# Side-chain swaps in a minibinder for a Bacteroidota aminotransferase

The target is a class I/II-fold pyridoxal phosphate-dependent aminotransferase from Bacteroidota, possibly a single domain of the enzyme.

Target sequence: MGDRYESHLRKLRQTLRINSLQYRRAIAEYFPAETRISQPQGGFFLWVELDKRISTVELYKMALKQGISIAPGRMFTLQNQFDNCMRLRYGLPWSDQLEHTLKTLGTLAKSLYTL

Starting minibinder: DLEELKKLAEIVEKNSKGDAMIEFDLLAYLVEKLESKVDSKSQKLIDEAYYVIYKFNKYIAKNGFNPENSEEMWKEVKEIRKLVKEIIKEIENQ

Structure prediction before any mutation:
């Protein structure tokens, strides 16, 4: 019996539940206070809205220099919108390395207030 | 809206600007949005796409971005791109 996809999907859903809680905690602690989070349908990514002053295209450029890849929100629309939004992928499993990555992202996002 | 999703699918490569991780993330977004539009006959394609997403996310979590590993990332991008096209085609035929 070919249970390949069903078994992996069950494991993935478990990981998403665990990561969602940890991501929300880390973002609340490390990101700018105005940050809002939503979980789109599907649940493999988080949608993150930062303060309007923060460009996620610029955040992407800074984060990439640190070996961190985010997806700026402008990539997900045909409209002129989502300049302060991004998608964050869930990693597997939650780790100190992933938490450090989120802390670094938060620091970079805070630094963009002054630009 | 299926027509907006089809338009995004058509410009995925342009919007990703040669970044395999961004292109994959955009294609994964399309899978998420298309899932609610498939009937039960096409659910297998959605499941296959989520398996590719799982593999890609696991790979990135383990290895990070590395130019020397870009060939492997592009292999997964090509796989999910094909699945997105197939999913859209099946929805249009419903």
């Amino acid at each position: 019996m070919g249970d390949r996809y069903e078994s992996h999907l069950r494991k993935l859903r478990q990981t998403l539940r665990i990561n969602s809680l940890q991501y929300r905690r880390a973002i609340a602690e490390y990101f700018p206070a105005e940050t809002r989070i939503s979980q789109p349908q599907g649940g493999f990514f988080l949608w993150v809205e930062l303060d309007k002053r923060i460009s996620t295209v610029e955040l992407y450029k800074m984060a990439l220099k640190q070996g961190i890849s985010i997806a700026p929100g402008r990539m997900f629309t045909l409209q002129n919108q989502f300049d302060n939004c991004m998608r964050l992928r869930y990693g597997l499993p939650w780790s100190d390395q992933l938490e450090h990555t989120l802390k670094t992202l938060g620091t970079l996002a805070k630094s963009l207030y002054t630009l | 809206d299926l027509e907006e999703l089809k338009k995004l699918a058509e410009i995925v490569e342009k919007n990703s600007k040669g970044d395999a991780m961004i292109e994959f993330d955009l294609l994964a977004y399309l899978v998420e949005k298309l899932e609610s539009k498939v009937d039960s006959k096409s659910q297998k394609l959605i499941d296959e796409a989520y398996y590719v997403i799982y593999k890609f996310n696991k790979y990135i979590a383990k290895n990070g971005f590395n130019p020397e590993n870009s060939e492997e990332m592009w292999k997964e991008v090509k796989e999910i791109r094909k699945l997105v096209k197939e999913i859209i085609k099946e929805i249009e035929n419903q």

Every structure here is computed, and every effect on binding is judged from those models rather than measured.

1. The predicted affinity conferred by Y54F/I60L trails that of the running best, which is the starting sequence. In the binder's third helix, F54 rests against target H8 and L12 just as the tyrosine does, while L60 adds a contact with target R89. Losing a hydroxyl and reshaping an aliphatic side chain are mild changes, and the contacts don't explain the decline.

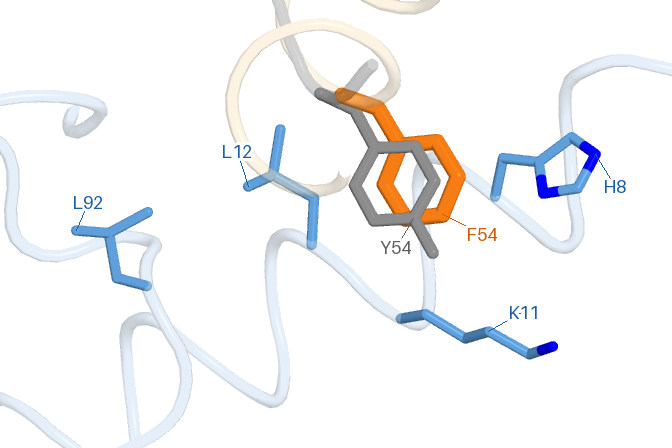
Y54F beside target H8, K11, L12 and L92, with the old side chain in gray, the new one in orange and target residues in blue. Each close-up shows one of several predicted models, with close polar atoms joined by dashes; some don't hold up in repeat predictions, and the text doesn't count them.

2. Introduced into the binder, D25Y gives a predicted affinity that is badly compromised. D25, in the second helix, nestles against target F45 and A71 and forms a salt bridge with R89. With tyrosine there, the model finds no reliable placement for the binder. The swap removes a charge and adds a large ring, which may simply not fit.

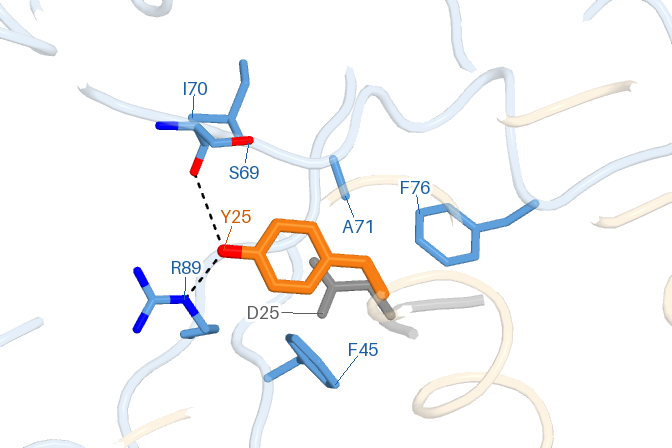
D25Y with target F45, S69, A71, F76 and R89.

3. The modeled complex suggests that Y29E greatly loosens binding. One turn further along the second helix, Y29 lies against target F76 and R87, and without it the binding arrangement becomes uncertain. Glutamate could in principle pair with the arginine, but it is probably a poor substitute for a broad ring beside phenylalanine.

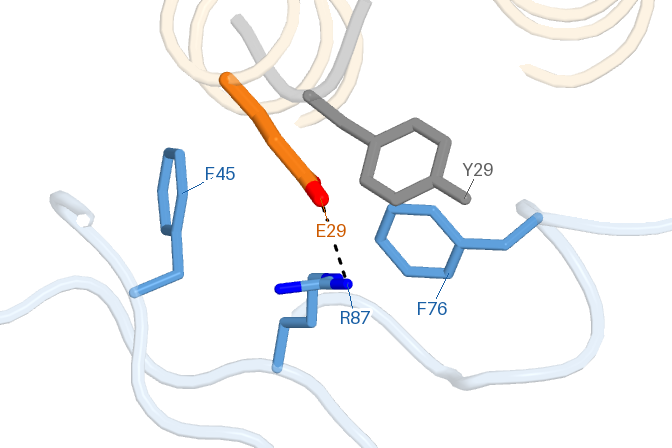
Y29E with target F45, F76 and R87.

4. The computed affinity with L8Y falls below that of the running best. From the binder's first helix, L8 touches target F76, T77 and L78, whereas tyrosine keeps only F76. A compact, branched side chain seems to follow this patch better than a long, flat one.

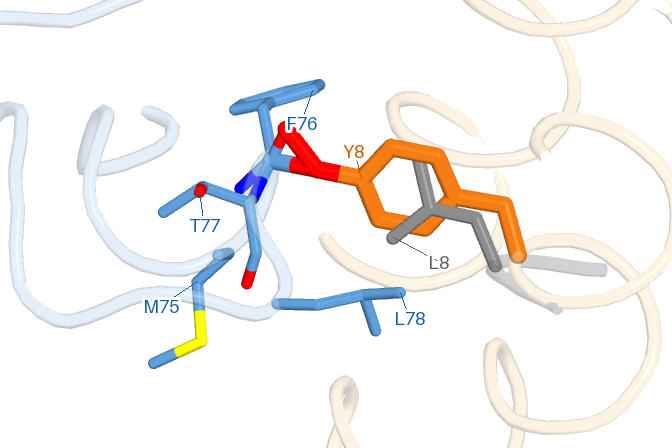
L8Y with target M75, F76, T77 and L78.

5. Introducing K7R/S36I sharply reduces the predicted affinity. Binder K7 leans on target L78, while S36, in the second helix, has no consistent partner on the target. The variant cannot be placed with confidence, so neither its contacts nor the share of each swap can be read.

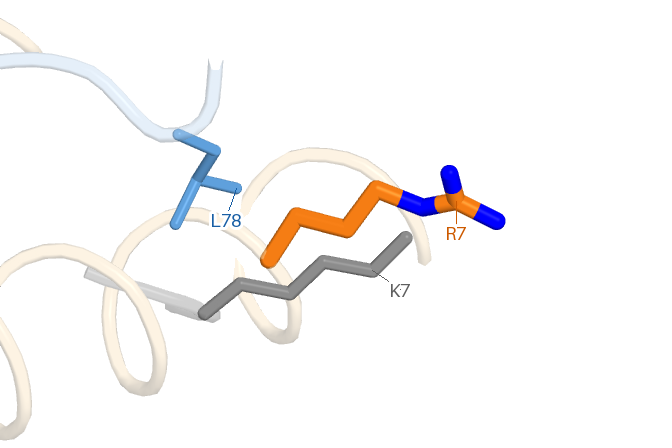
K7R near target L78, with the variant laid onto the earlier design's pose.

6. Modeling suggests that E32L loosens binding considerably. E32, in the second helix, forms a salt bridge with target R87, and the leucine version has no dependable docked position. Leucine offers arginine neither a countercharge nor a hydrogen bond, a plausible reason for the loss.

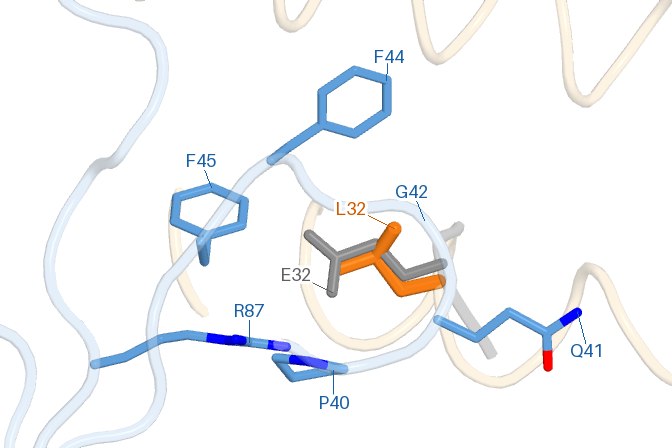
E32L with target G42, F44, F45 and R87.

7. The predicted affinity conferred by L8V/Y51L/Y54I/A61R lags far behind that of the running best. Binder L8 covers target F76 to L78, Y51 meets target R4, Y5 and H8, Y54 meets H8 and L12, and A61 grazes L92. Shrinking the first three may strip away too much surface, or the new arginine may crowd its neighbors. The resulting complex is too uncertain to tell.

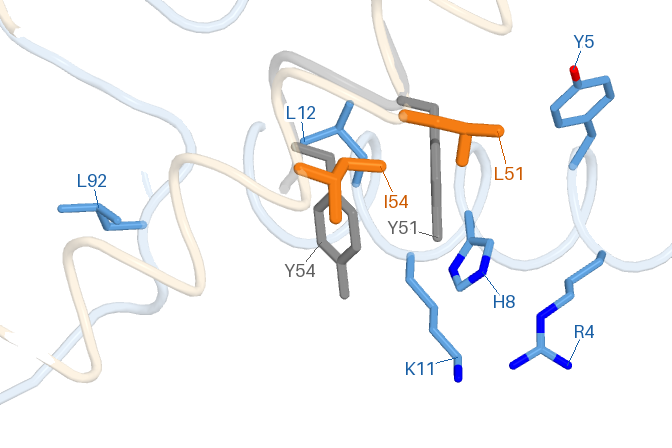
Y51L and Y54I with target R4, Y5, H8 and L12.

8. Introduced into the binder, N15R gives a predicted affinity that is improved. The asparagine, in the first helix, only brushes target M75 and T77. Arginine hydrogen-bonds to the backbone of both and lies along M75, though binder I22 loses touch with target Y60. A long side chain tipped with hydrogen-bond donors is well suited to reaching backbone carbonyls. This design becomes the running best.

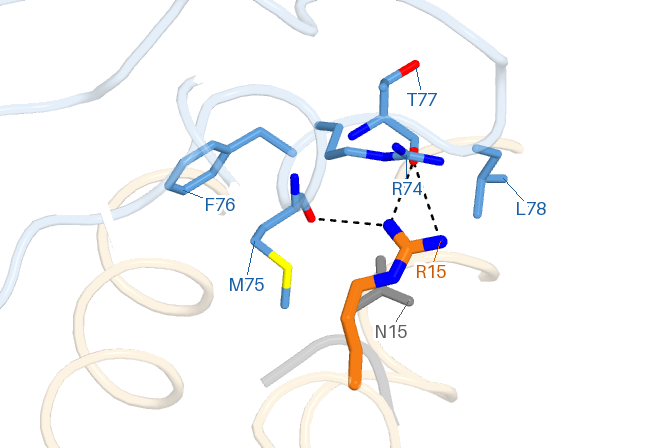
N15R with target R74, M75, F76, T77 and L78.

9. The modeled complex suggests that R15E, versus the running best, greatly loosens binding. Glutamate loses both backbone hydrogen bonds and keeps only a glancing contact with target M75, while several contacts shift elsewhere. A carboxylate cannot donate to carbonyl oxygens and may be repelled by them, which supports the idea that this site wants a donor. R15 stays.

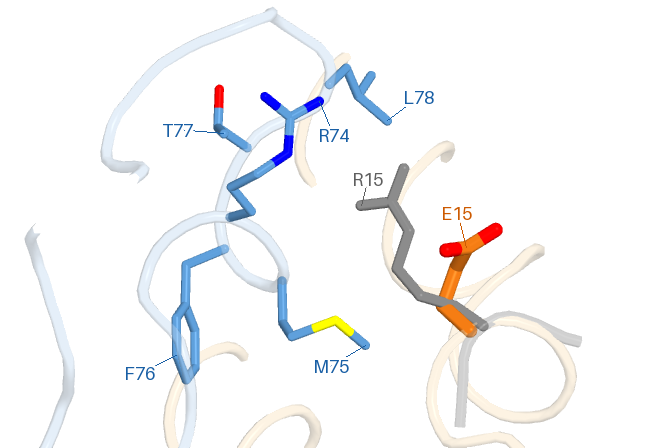
R15E with target R74, M75, F76, T77 and L78.

10. The predicted affinity conferred by M21A/I22L/D47Y/K58M exceeds that of the running best. In the second helix, A21 largely withdraws from target S69 and R89, while L22 keeps A71 and M75 and adds Y60. In the third, D47 sits close to the like-charged target E6, and its replacement, Y47, hydrogen-bonds to E6 and rests on L9. M58 just reaches target L92. Relief of repulsion and better hydrophobic packing may both help, but no single swap can take the credit. All four are carried forward.

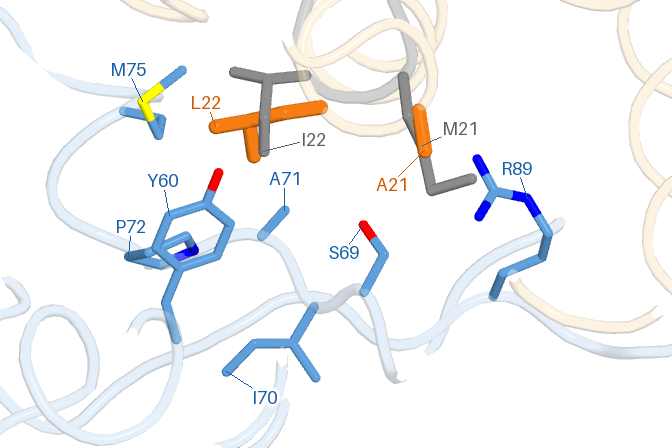
M21A and I22L with target Y60, S69, A71, M75 and R89.

11. With Y47Q, the predicted affinity is roughly conserved. Glutamine gives up the tyrosine's contacts with target E6 and L9 and settles against Y5 instead. The ring and its hydrogen bond therefore look dispensable, and what matters here may be only the absence of a negative charge near E6. The running best keeps Y47.

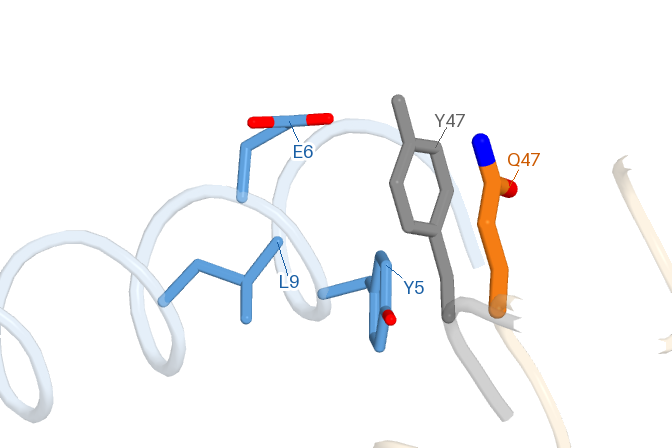
Y47Q with target Y5, E6 and L9.

12. The model suggests that Y54D leaves binding about the same. Aspartate retains the contact with target L12 and adds a hydrogen bond to H8, while binder F56 and N57 lose their packing against target R89. The gains and losses may cancel. Position 54 apparently does not need a ring, so the decline in design 7 is hard to pin on that ring alone. Y54 stays.

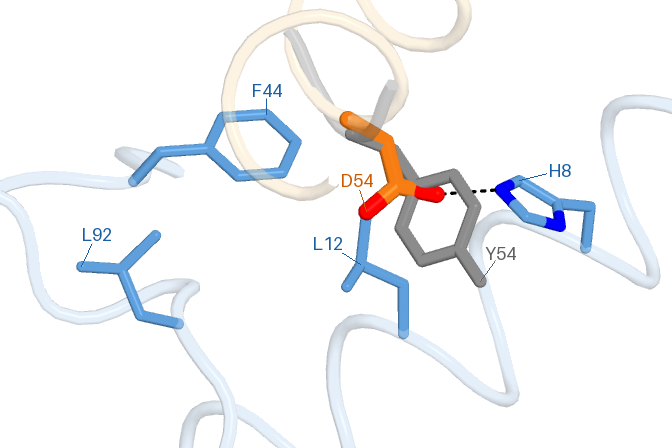
Y54D with target H8, L12, F44 and L92.

13. The computed affinity conferred by D25Q about equals that of the running best. Glutamine still fits against target F45 and A71 but forms no salt bridge with R89, and binder F56 also slips off that arginine. The charge seems optional, at least in this later design, which points to bulk as the likelier problem with D25Y. D25 is retained.

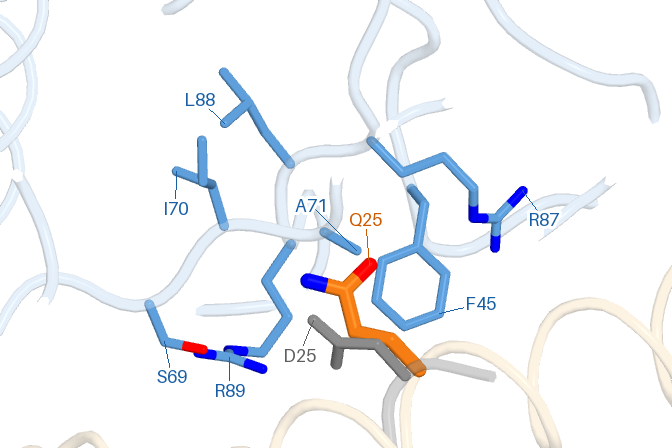
D25Q with target F45, A71, R87 and R89.

14. Introduced into the binder, F24K gives a predicted affinity that is severely compromised. F24, in the second helix, makes no lasting contact with the target, but lysine puts a positive charge near target R89. Binder F56 and N57 both lose their hold on that arginine, including N57's hydrogen bond. Repulsion is the likely cause, though the phenylalanine may also support the binder's own fold.

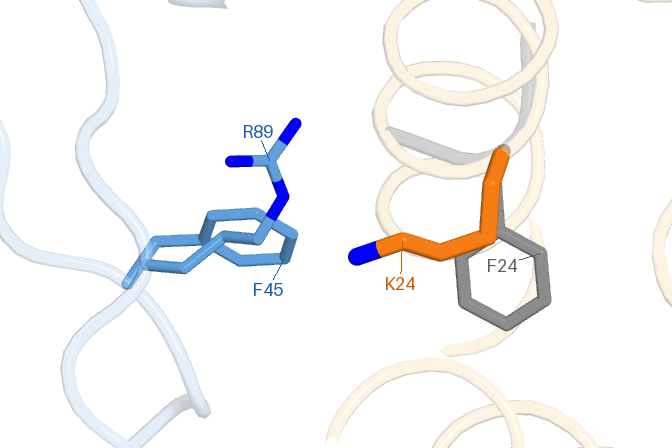
F24K with target F45 and R89.

15. The modeled complex suggests that A28F/E32Q loosens binding. F28 extends the alanine's contact with target F45 to F44. Q32 touches both rings too, and trades the salt bridge with target R87 for a hydrogen bond. Elsewhere, binder L22, I53 and Y54 lose target M75, F44 and L12, respectively. The added ring may wedge the partners apart, or the missing charge may be responsible, which would agree with E32L.

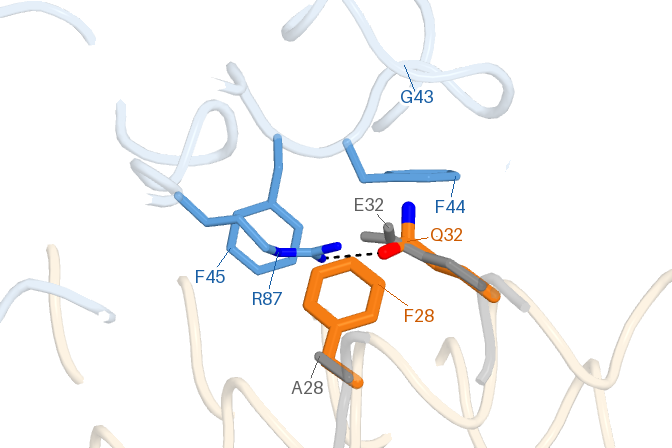
A28F and E32Q with target G43, F44, F45 and R87.

16. The predicted affinity conferred by K7Y/F65H surpasses that of the running best. Y7 takes over the lysine's contact with target L78. In the loop after the third helix, H65 leaves the phenylalanine's partners, target I68 and T101, for L64 and S69, and forms a backbone-to-backbone hydrogen bond with G67. Binder N57 gains a hydrogen bond to the backbone of target F44, and K44 and Y47 reach target Y5, while L8 lets go of F76. These scattered changes suggest a modest reseating that cannot be assigned to either swap. Both are kept.

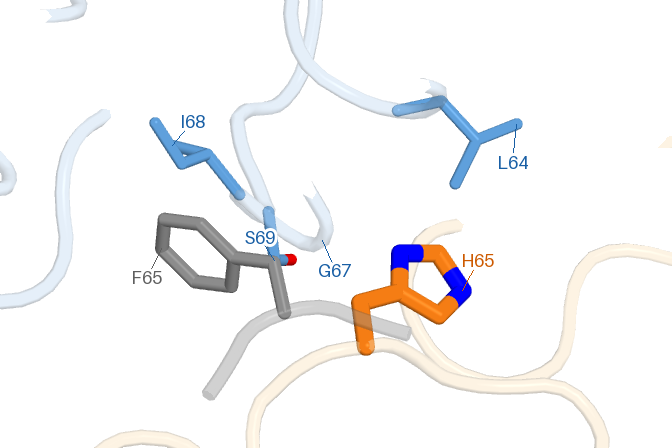
F65H with target L64, G67, I68 and S69, with the old binder laid onto the new pose.

Design 16 is the best overall. It carries K7Y/N15R/M21A/I22L/D47Y/K58M/F65H, has a confidently modeled interface, and is predicted to bind far better than the starting sequence.

Final minibinder: DLEELKYLAEIVEKRSKGDAALEFDLLAYLVEKLESKVDSKSQKLIYEAYYVIYKFNMYIAKNGHNPENSEEMWKEVKEIRKLVKEIIKEIENQ

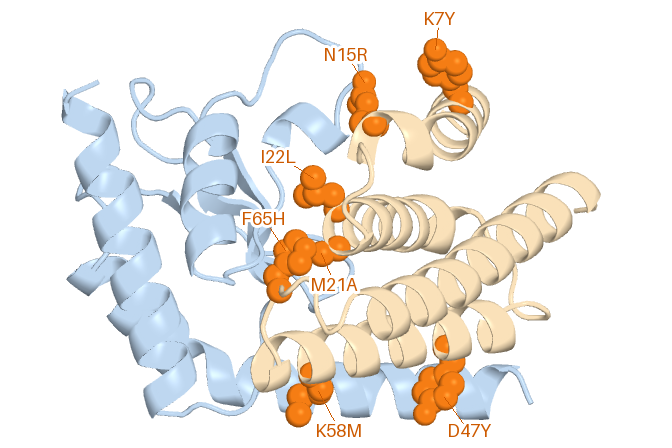
The final complex, with the target in pale blue, the binder in pale orange and side chains that differ from the start as orange spheres.

For this target, the predictions favor a central helix that combines close packing with a well-placed acid. Binder position 25 needs a modestly sized side chain, either aspartate or glutamine, against target F45 and A71. Position 29 favors its aromatic ring against target F76 and R87, and position 32 favors a glutamate paired with R87. Leucines at 22 and 26 cover target M75 in the final model.

On the first helix, the predictions favor a long hydrogen-bond donor at 15 for the backbone of target M75 and T77, and leucine at 8 beside target L78. The third helix spans target Y5, L9, L12, F44 and R89 and is more forgiving in places: position 47 takes tyrosine or glutamine, and 54 takes tyrosine or aspartate. Y7 and H65 are supported only as a pair.

The predictions argue against a positive charge at 24 near target R89, an acid at 15 or 29, tyrosine at 8 or 25, and leucine at 32. More tentatively, since these came alongside other swaps, they also disfavor an acid at 47 next to target E6 and a bulky ring at 28.